Side-chain replacements in a minibinder against ribosomal protein L7

An exposed strand edge flanked by helices poses a mixed chemical problem: a partner must satisfy backbone hydrogen bonds while accommodating both nonpolar and charged side chains. The 50S ribosomal protein L7 of Clostridiaceae presented such a site to an 88-residue minibinder.

Target sequence: MSRFLSFLGITRKSGNAVLGYNKNEETLRTGRLHLLIVSKDAAQNTKEKFVKLAGEAGVPLIEDFTPYELGQALGMDEIAVVGIKDAKMAAKLLSIAGQGQENNK

Starting binder sequence: MSPEEIFEKQERELREALKDFSPELREVFLKVHRKMAEAYPIRLEREPFPGPNNIFITMILGSGMKITLYGREKRLLETLKLILEELQ

Here is the predicted structure of the unmutated complex.
Amino acid sequence: MSRFLSFLGITRKSGNAVLGYNKNEETLRTGRLHLLIVSKDAAQNTKEKFVKLAGEAGVPLIEDFTPYELGQALGMDEIAVVGIKDAKMAAKLLSIAGQGQENNK
Amino acid sequence: MSPEEIFEKQERELREALKDFSPELREVFLKVHRKMAEAYPIRLEREPFPGPNNIFITMILGSGMKITLYGREKRLLETLKLILEELQ
């Protein structure tokens, strides 16, 4: 499992992950998200919705992973939308992504 | 062209694209971008958001991951500073 997905699992274990379309839509409106992750294979209307909502809320957005990959990282079947409630954990996920930790060694 | 030469060219293009941003935002973003580009070439896509004066910057990483940063300048700067701390 990639370093990014492994740390994503830690965010859920610590209670800092928001799972699924409905909870993330609600939580975005309260201003409590610091990162949003939307599967690259999510339905088009889901992707368009959360791109718009993230932009309105000023929340960084990552588009990657299949719903299966996100689900496996979070101990679920499939999930298309994941939010992060903690600013430092969000920054850590973004730093892991930017360092290219998932490329060949 | 070496990876360092490619990165330097991308940084010059990015600096030009950011010339109308505050010096602090431009400097912090360039520091973040430099550390992100050291392991693999990063494509940079900048699309100013029409309407409520939000700034957004989209990057596509070598992995194919797409990262978009949003916000008014102050909030974007705070986000970038946190990312920079984690990259050090």
């Amino acid at each position: 499992m990639s370093r990014f997905l492994s740390f994503l699992g830690i965010t859920r274990k610590s209670g800092n992950a928001v799972l699924g379309y409905n909870k993330n839509e609600e939580t975005l409106r309260t201003g409590r998200l610091h990162l949003l992750i939307v599967s690259k294979d999510a339905a088009q209307n889901t992707k368009e919705k959360f791109v718009k909502l993230a932009g309105e809320a000023g929340v960084p957005l990552i588009e990657d992973f299949t719903p299966y990959e996100l689900g496996q990282a979070l101990g679920m079947d499939e999930i298309a939308v994941v939010g992060i409630k903690d600013a430092k954990m969000a920054a850590k996920l973004l730093s892991i992504a930017g360092q290219g930790q998932e490329n060949n060694k | 062209m070496s990876p360092e030469e490619i990165f330097e060219k991308q940084e010059r293009e990015l600096r030009e694209a950011l010339k109308d941003f505050s010096p602090e935002l431009r400097e912090v973003f360039l520091k973040v971008h430099r550390k992100m580009a050291e392991a693999y070439p990063i494509r940079l896509e900048r699309e100013p958001f029409p309407g409520p004066n939000n700034i957004f910057i989209t990057m596509i990483l070598g992995s194919g991951m797409k990262i978009t940063l949003y916000g008014r300048e102050k909030r974007l700067l705070e986000t970038l500073k946190l990312i920079l701390e984690e990259l050090q």

All structures and effects on binding were computed from predicted interfaces, and none was measured. Each variant was compared with the parent sequence, meaning the best design up to that point. Replacements were always in the binder.

1. Lys66→Tyr and Arg75→Tyr removed two positive charges. Lys66 had formed a backbone hydrogen bond and a salt bridge with target Glu63, while Arg75 had bonded to the target backbone at Ala57 and Gly58. The modeled complex suggested that the pair greatly loosened binding, and the parent sequence was kept. The binder could not be placed reliably, so lost polar anchoring was only a possible explanation.

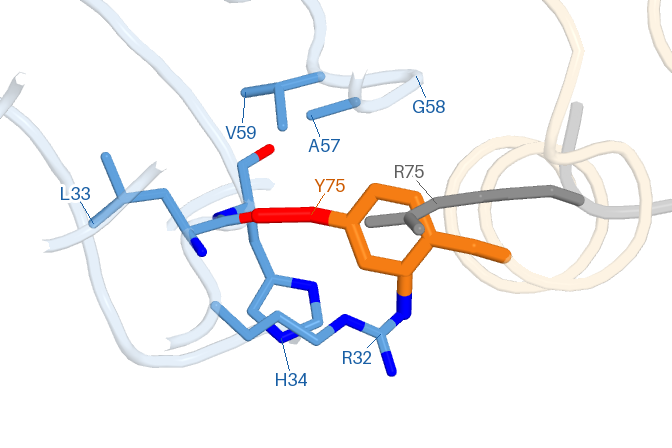
Arg75→Tyr near target Leu33, Ala57 and Gly58, with the old side chain gray, the new one orange and target residues blue. Dashes in these pictures mark polar contacts in a single prediction; only those that persist from model to model count as bonds in the text.

2. Leu69→Phe and Tyr70→Phe altered the third strand, where Leu69 had touched target Pro60 and Tyr70 had covered target Ala54, Gly55 and Gly58. Predicted binding rose sharply, and both replacements were carried forward. Phe69 stayed against Pro60, while Phe70 met target Val51, Ala54, Gly55 and Val59. Binder Tyr40 also gained a hydrogen bond to the backbone of target Ala97. Wholly nonpolar rings probably suited this hydrophobic patch, although their contributions were not separated.

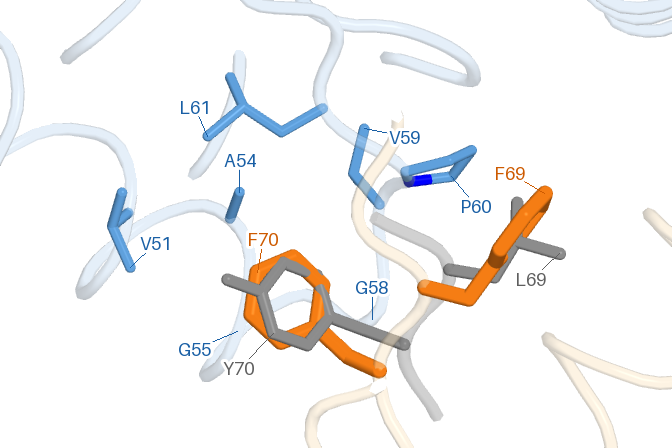
Leu69→Phe and Tyr70→Phe with target Val51, Ala54, Gly55, Val59 and Pro60.

3. Met36→Asn changed a helical residue resting against target Gly98, and Thr68→Leu a strand residue paired through its backbone with target Leu61. In this variant, interaction was predicted to be strongly disfavored, and it was set aside. Asn36 added a hydrogen bond to target Gln99, and Leu68 kept the pairing while reaching target Val51. However, binder Tyr40 and Leu61 both lost target Ala97, suggesting a disturbed fit.

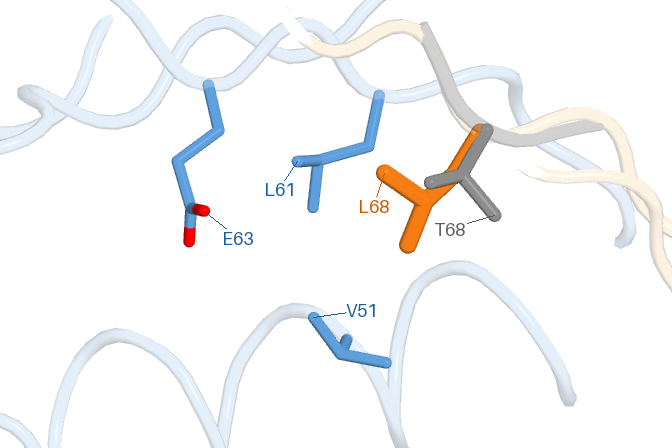
Thr68→Leu with target Val51, Leu61 and Glu63.

4. Leu61→Ala shortened a side chain touching target Ala97, while Ile83→Met changed one lying against target Ala91 and Leu94. Our model suggested that the pair hindered recognition, so the parent sequence stood. Ala61 had no stable target contact. Met83 retained its neighbors and added a backbone hydrogen bond to target Ser95, but binder Ile67 lost target Leu94. Thinner nonpolar coverage of this target helix may have outweighed the gains.

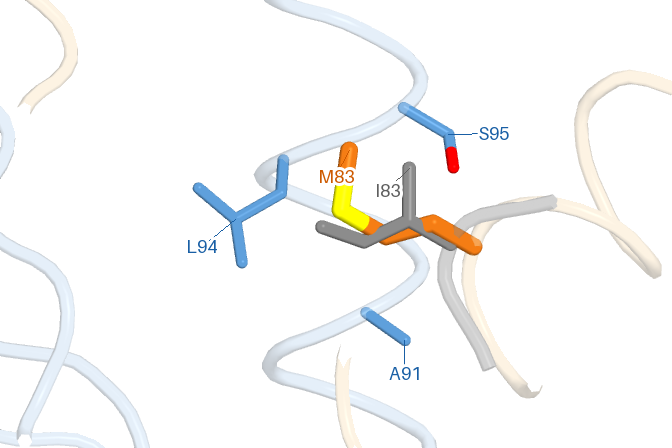
Ile83→Met with target Ala91, Leu94 and Ser95.

5. Thr68→Gly and Phe70→Val put smaller residues in the third strand, where Thr68 had paired with target Leu61 and Phe70 had covered target Val51, Ala54, Gly55 and Val59. The modeled complex indicated much looser binding, and neither was retained. Gly68 preserved the pairing, but Val70 fell short of Val51, and binder Phe69 lost target Pro60. Reduced burial and the flexibility of glycine were both plausible causes.

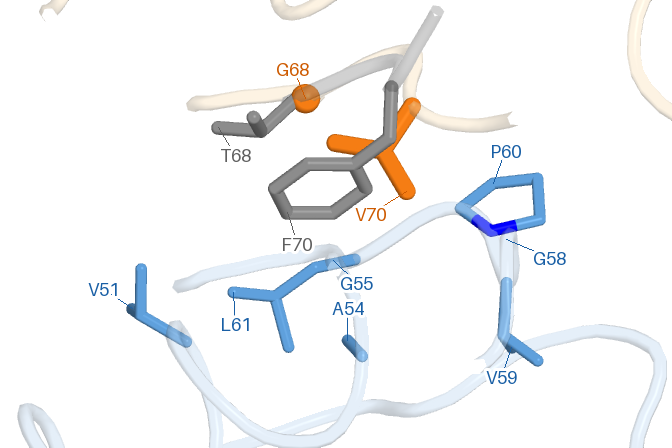
Thr68→Gly and Phe70→Val with target Val51, Ala54, Val59, Pro60 and Leu61.

6. Arg75→Ser and Glu86→Thr shortened two residues of the third helix. Arg75 had hydrogen-bonded to the target backbone at Leu33 and Ala57, while Glu86 had touched target Ala91 and formed a salt bridge with target Lys92. Computed binding fell steeply, and the variant was dropped. Ser75 bonded instead to the backbone of target Gly58, and Thr86 touched target Lys92 and Ser95 without a salt bridge. The short, neutral residues probably lacked the necessary reach or charge.

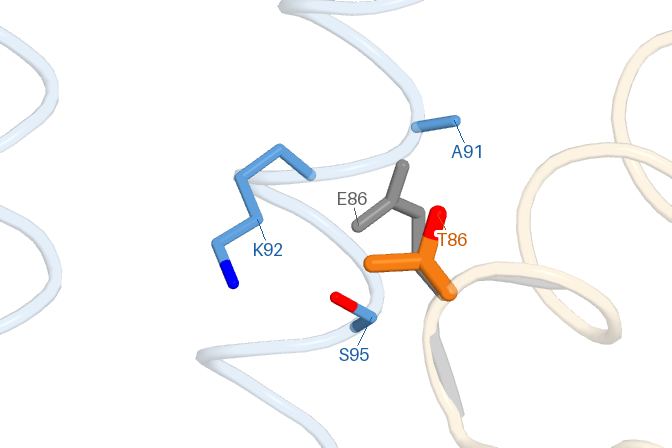
Glu86→Thr with target Ala91, Lys92 and Ser95.

7. Leu61→Phe and Met65→Phe introduced aromatic rings. Binder Leu61 had touched target Ala97, and Met65 had sat among target Phe4, Ile62, Asp64, Phe65 and Ala97. Interaction was predicted to be disfavored, leaving the parent sequence in place. The ring at position 65 kept the same neighbors, but that at 61 shifted to target Gly98, and binder Ile67 lost target Ile62. Rigid rings may have fitted less readily than flexible chains.

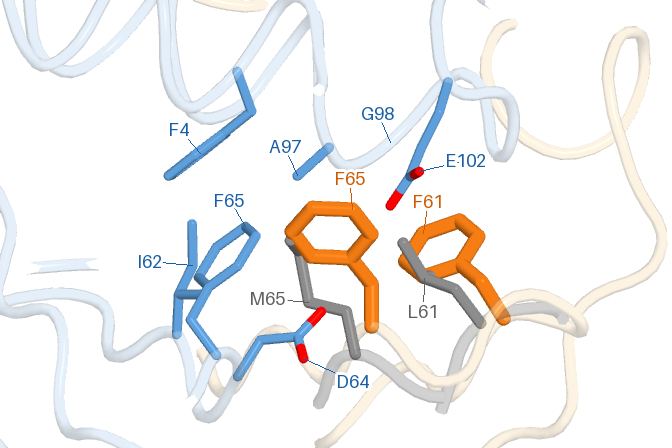
Leu61→Phe and Met65→Phe with target Phe4, Ile62, Phe65, Ala97 and Gly98.

8. Met65→Ile and Arg75→Val placed branched residues where methionine had filled the pocket around target Ile62 and arginine had reached the target backbone at Leu33 and Ala57. Our model suggested that recognition was severely hindered, and both were discarded. Ile65 retained only target Asp64 and Ala97, while Val75 merely grazed target Gly58. Either the poorly filled pocket or the missing hydrogen bonds could have accounted for the decline.

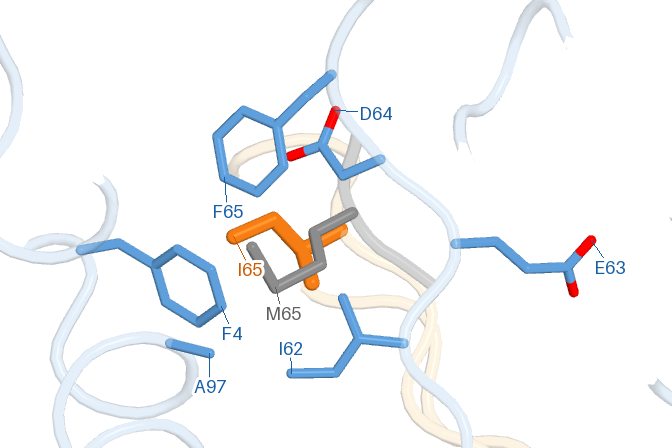
Met65→Ile with target Phe4, Ile62, Asp64, Phe65 and Ala97.

9. Met65→His changed the occupant of the same pocket, and Ile67→Trp enlarged a residue touching target Ile62 and Leu94. The modeled complex pointed to far looser binding, and the parent sequence remained. His65 hydrogen-bonded to target Asp64 but lost target Phe4, Ile62 and Phe65, whereas Trp67 spread onto target Ala97 and Gly98. The wider reach of tryptophan apparently did not offset the lost nonpolar contacts, and its bulk may have added strain.

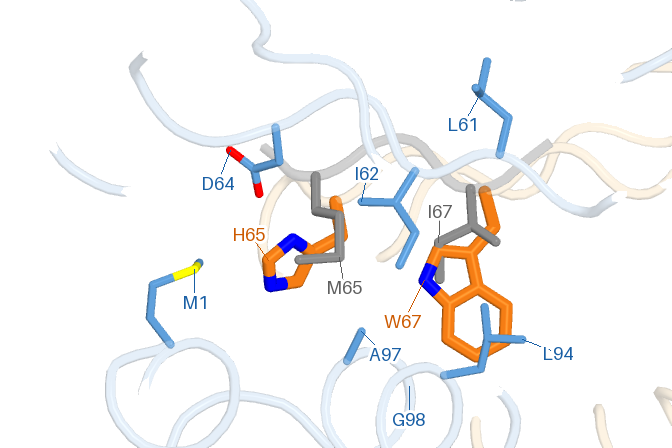
Met65→His and Ile67→Trp with target Ile62, Asp64, Leu94, Ala97 and Gly98.

10. Phe21→Tyr, in a loop, and Phe56→Lys, in the second strand, replaced residues with no persistent target contact. Predicted binding went up, and both entered the parent sequence. Tyr21 remained off the interface and Lys56 only brushed target Val51. Binder Tyr40 lost its bond to target Ala97, and binder Met65 lost target Phe4. The contacts did not explain the improvement.

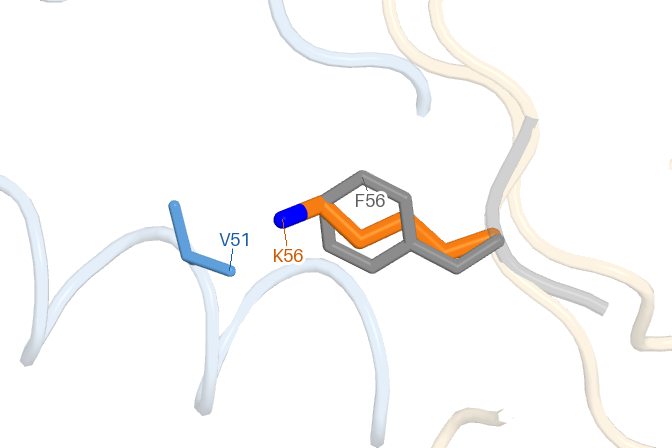
Phe56→Lys with target Val51.

11. Tyr40→Gln changed a loop residue that now lay against target Gly100, and Arg46→Phe a first-strand residue without a steady target partner. In this variant, interaction was predicted to be favored, and both were carried forward. Gln40 hydrogen-bonded to the target backbone at Ala97 and Gly98, binder Met65 regained target Phe4, and Phe46 stayed off the interface. The amide may have satisfied exposed backbone groups at the end of the target helix, although an indirect effect of Phe46 was not excluded.

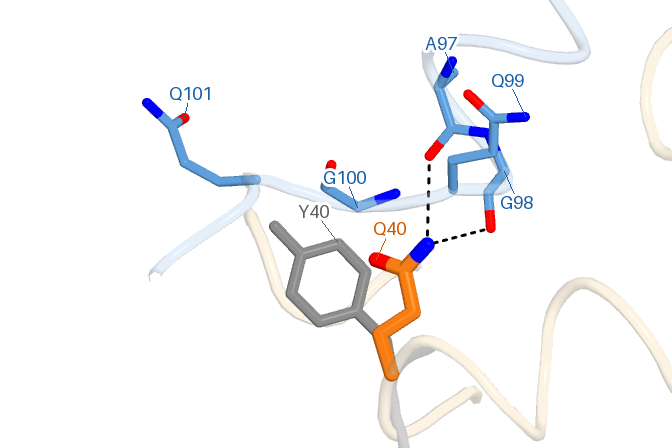
Tyr40→Gln with target Ala97, Gly98, Gln99 and Gly100.

12. Ser63→Glu and Arg72→Asn altered two loops. Ser63 had grazed target Asp64, while Arg72 had bonded to the backbone of target Glu56 and touched target Gly58. Our model suggested that recognition was essentially unaffected, and the parent sequence was kept. Glu63 and Asn72 made only glancing contact with target Gln101 and Gly58, respectively. Binder Asn53 gained a bond to the Glu56 backbone, possibly offering some compensation.

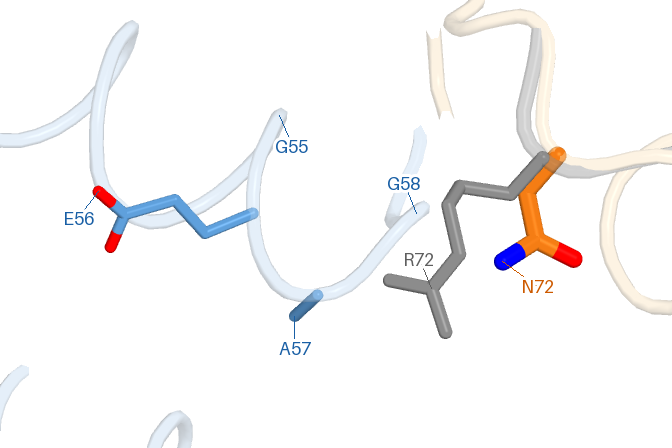
Arg72→Asn with target Gly55, Glu56, Ala57 and Gly58.

13. Phe49→Ser removed a loop ring lying over target Lys52 and Gly55, and Lys66→His changed the residue paired with target Glu63. The modeled complex suggested little change in binding, and neither was adopted. Ser49 made no lasting contact, while His66 preserved the backbone hydrogen bond. The ring seemed dispensable, and the pairing apparently did not require lysine.

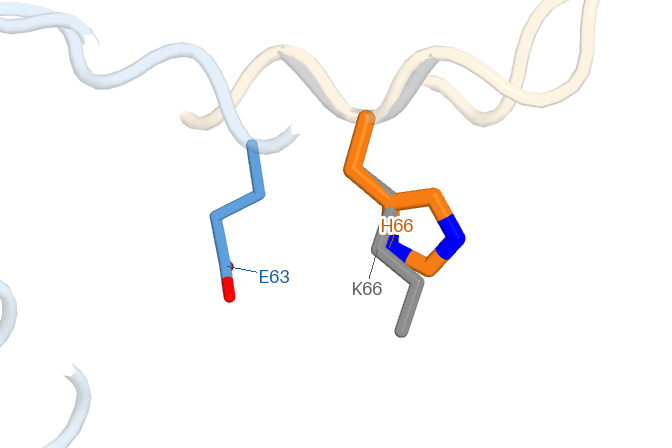
Lys66→His with target Glu63.

14. Phe49→Glu and Ser63→Lys introduced charges where phenylalanine had touched target Lys52 and Gly55 and serine had skimmed target Asp64. Predicted binding stayed about level, so the parent sequence stood. Glu49 lost the contacts of the ring, and Lys63 formed a salt bridge with target Glu102. Such a bridge, probably exposed to water, may have added little or balanced a small loss.

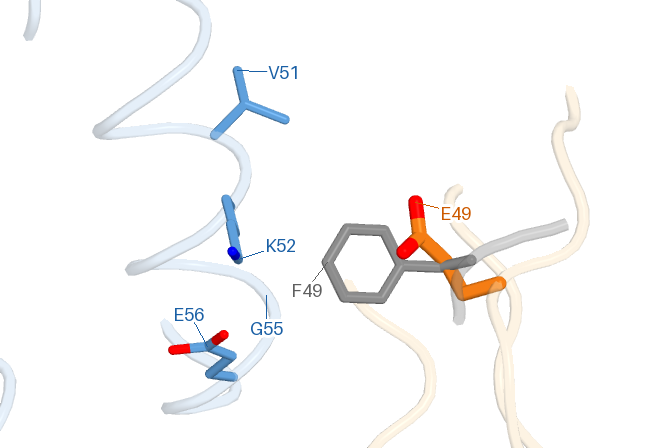
Phe49→Glu with target Val51, Lys52, Gly55 and Glu56.

15. Phe7→Val changed a first-helix residue off the interface, and Arg72→Lys the loop residue that bonded to the backbone of target Glu56 and touched target Gly58. Interaction was predicted to be largely unaffected, and the variant was not retained. Val7 stayed clear of the target, while Lys72 touched both residues without the hydrogen bond, implying that this bond contributed little.

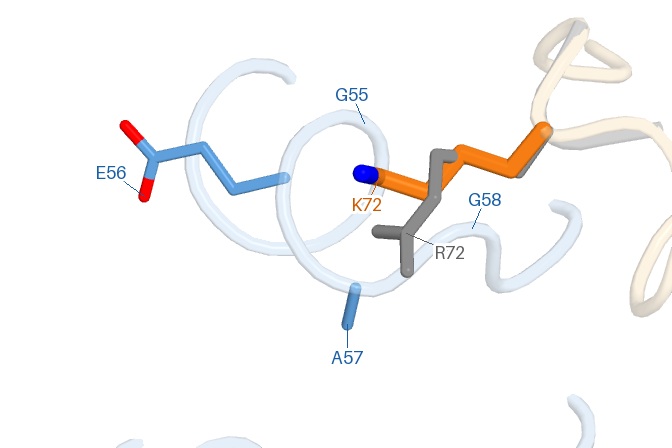
Arg72→Lys with target Gly55, Glu56, Ala57 and Gly58.

16. Lys56→Leu and Arg72→Leu made two charged positions nonpolar. Lys56 had lightly touched target Val51, and Arg72 had engaged target Glu56 and Gly58. Our model suggested no appreciable effect on recognition, and the parent sequence was kept. Leu56 still only brushed Val51, and Leu72 retained Gly58 alone. Neither positive charge appeared necessary.

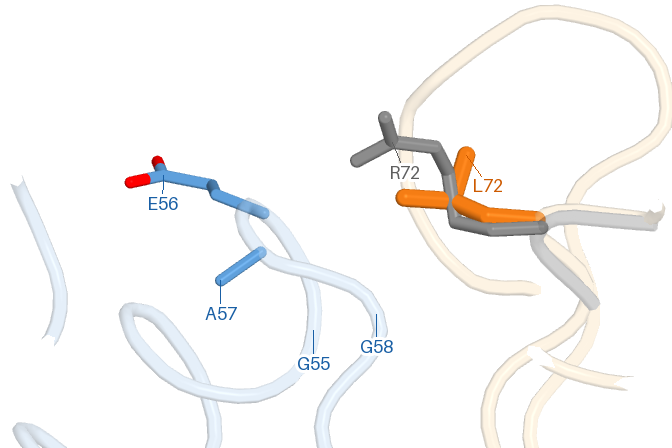
Arg72→Leu with target Gly55, Glu56, Ala57 and Gly58.

The best design overall was variant 11, which carried Phe21→Tyr, Tyr40→Gln, Arg46→Phe, Phe56→Lys, Leu69→Phe and Tyr70→Phe. Its interface was modeled with confidence, and its predicted binding was far better than that of the starting design.

Final binder sequence: MSPEEIFEKQERELREALKDYSPELREVFLKVHRKMAEAQPIRLEFEPFPGPNNIKITMILGSGMKITFFGREKRLLETLKLILEELQ

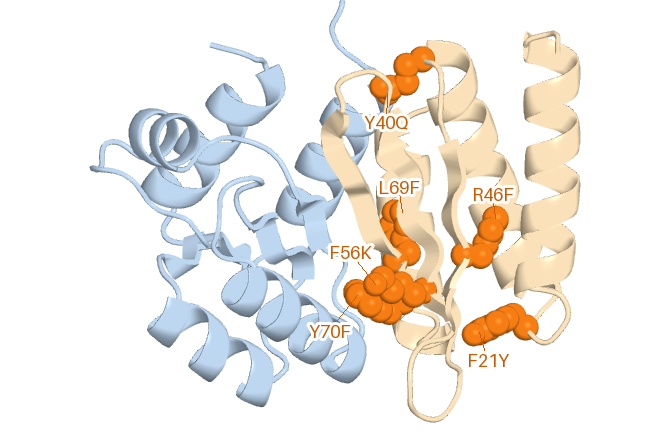
The final complex, with the target pale blue, the binder pale orange and side chains differing from the start as orange spheres.

The predictions favored a binder whose third strand paired through residues 66 and 68 with the target backbone at Glu63 and Leu61, flanked by well-fitted nonpolar side chains. These were a flexible methionine at 65 in the pocket around target Ile62, isoleucine at 67, and phenylalanines at 69 and 70 over target Pro60 and the patch around target Val51. Binder Leu61 and Ile83 covered the neighboring target helix. At the margins, the preferred binder residues were long and polar: Gln40 and Arg75 reached the target backbone, and Glu86 paired with target Lys92.

Because replacements came in pairs, these individual preferences remained inferences. Binder loop positions 49, 63 and 72 tolerated varied chemistry without predicted gain. The predictions argued against variants that replaced binder Met65 or Arg75, put glycine or leucine at 68, shrank or enlarged the leucine at 61, or shortened the side chain at 70 or 86.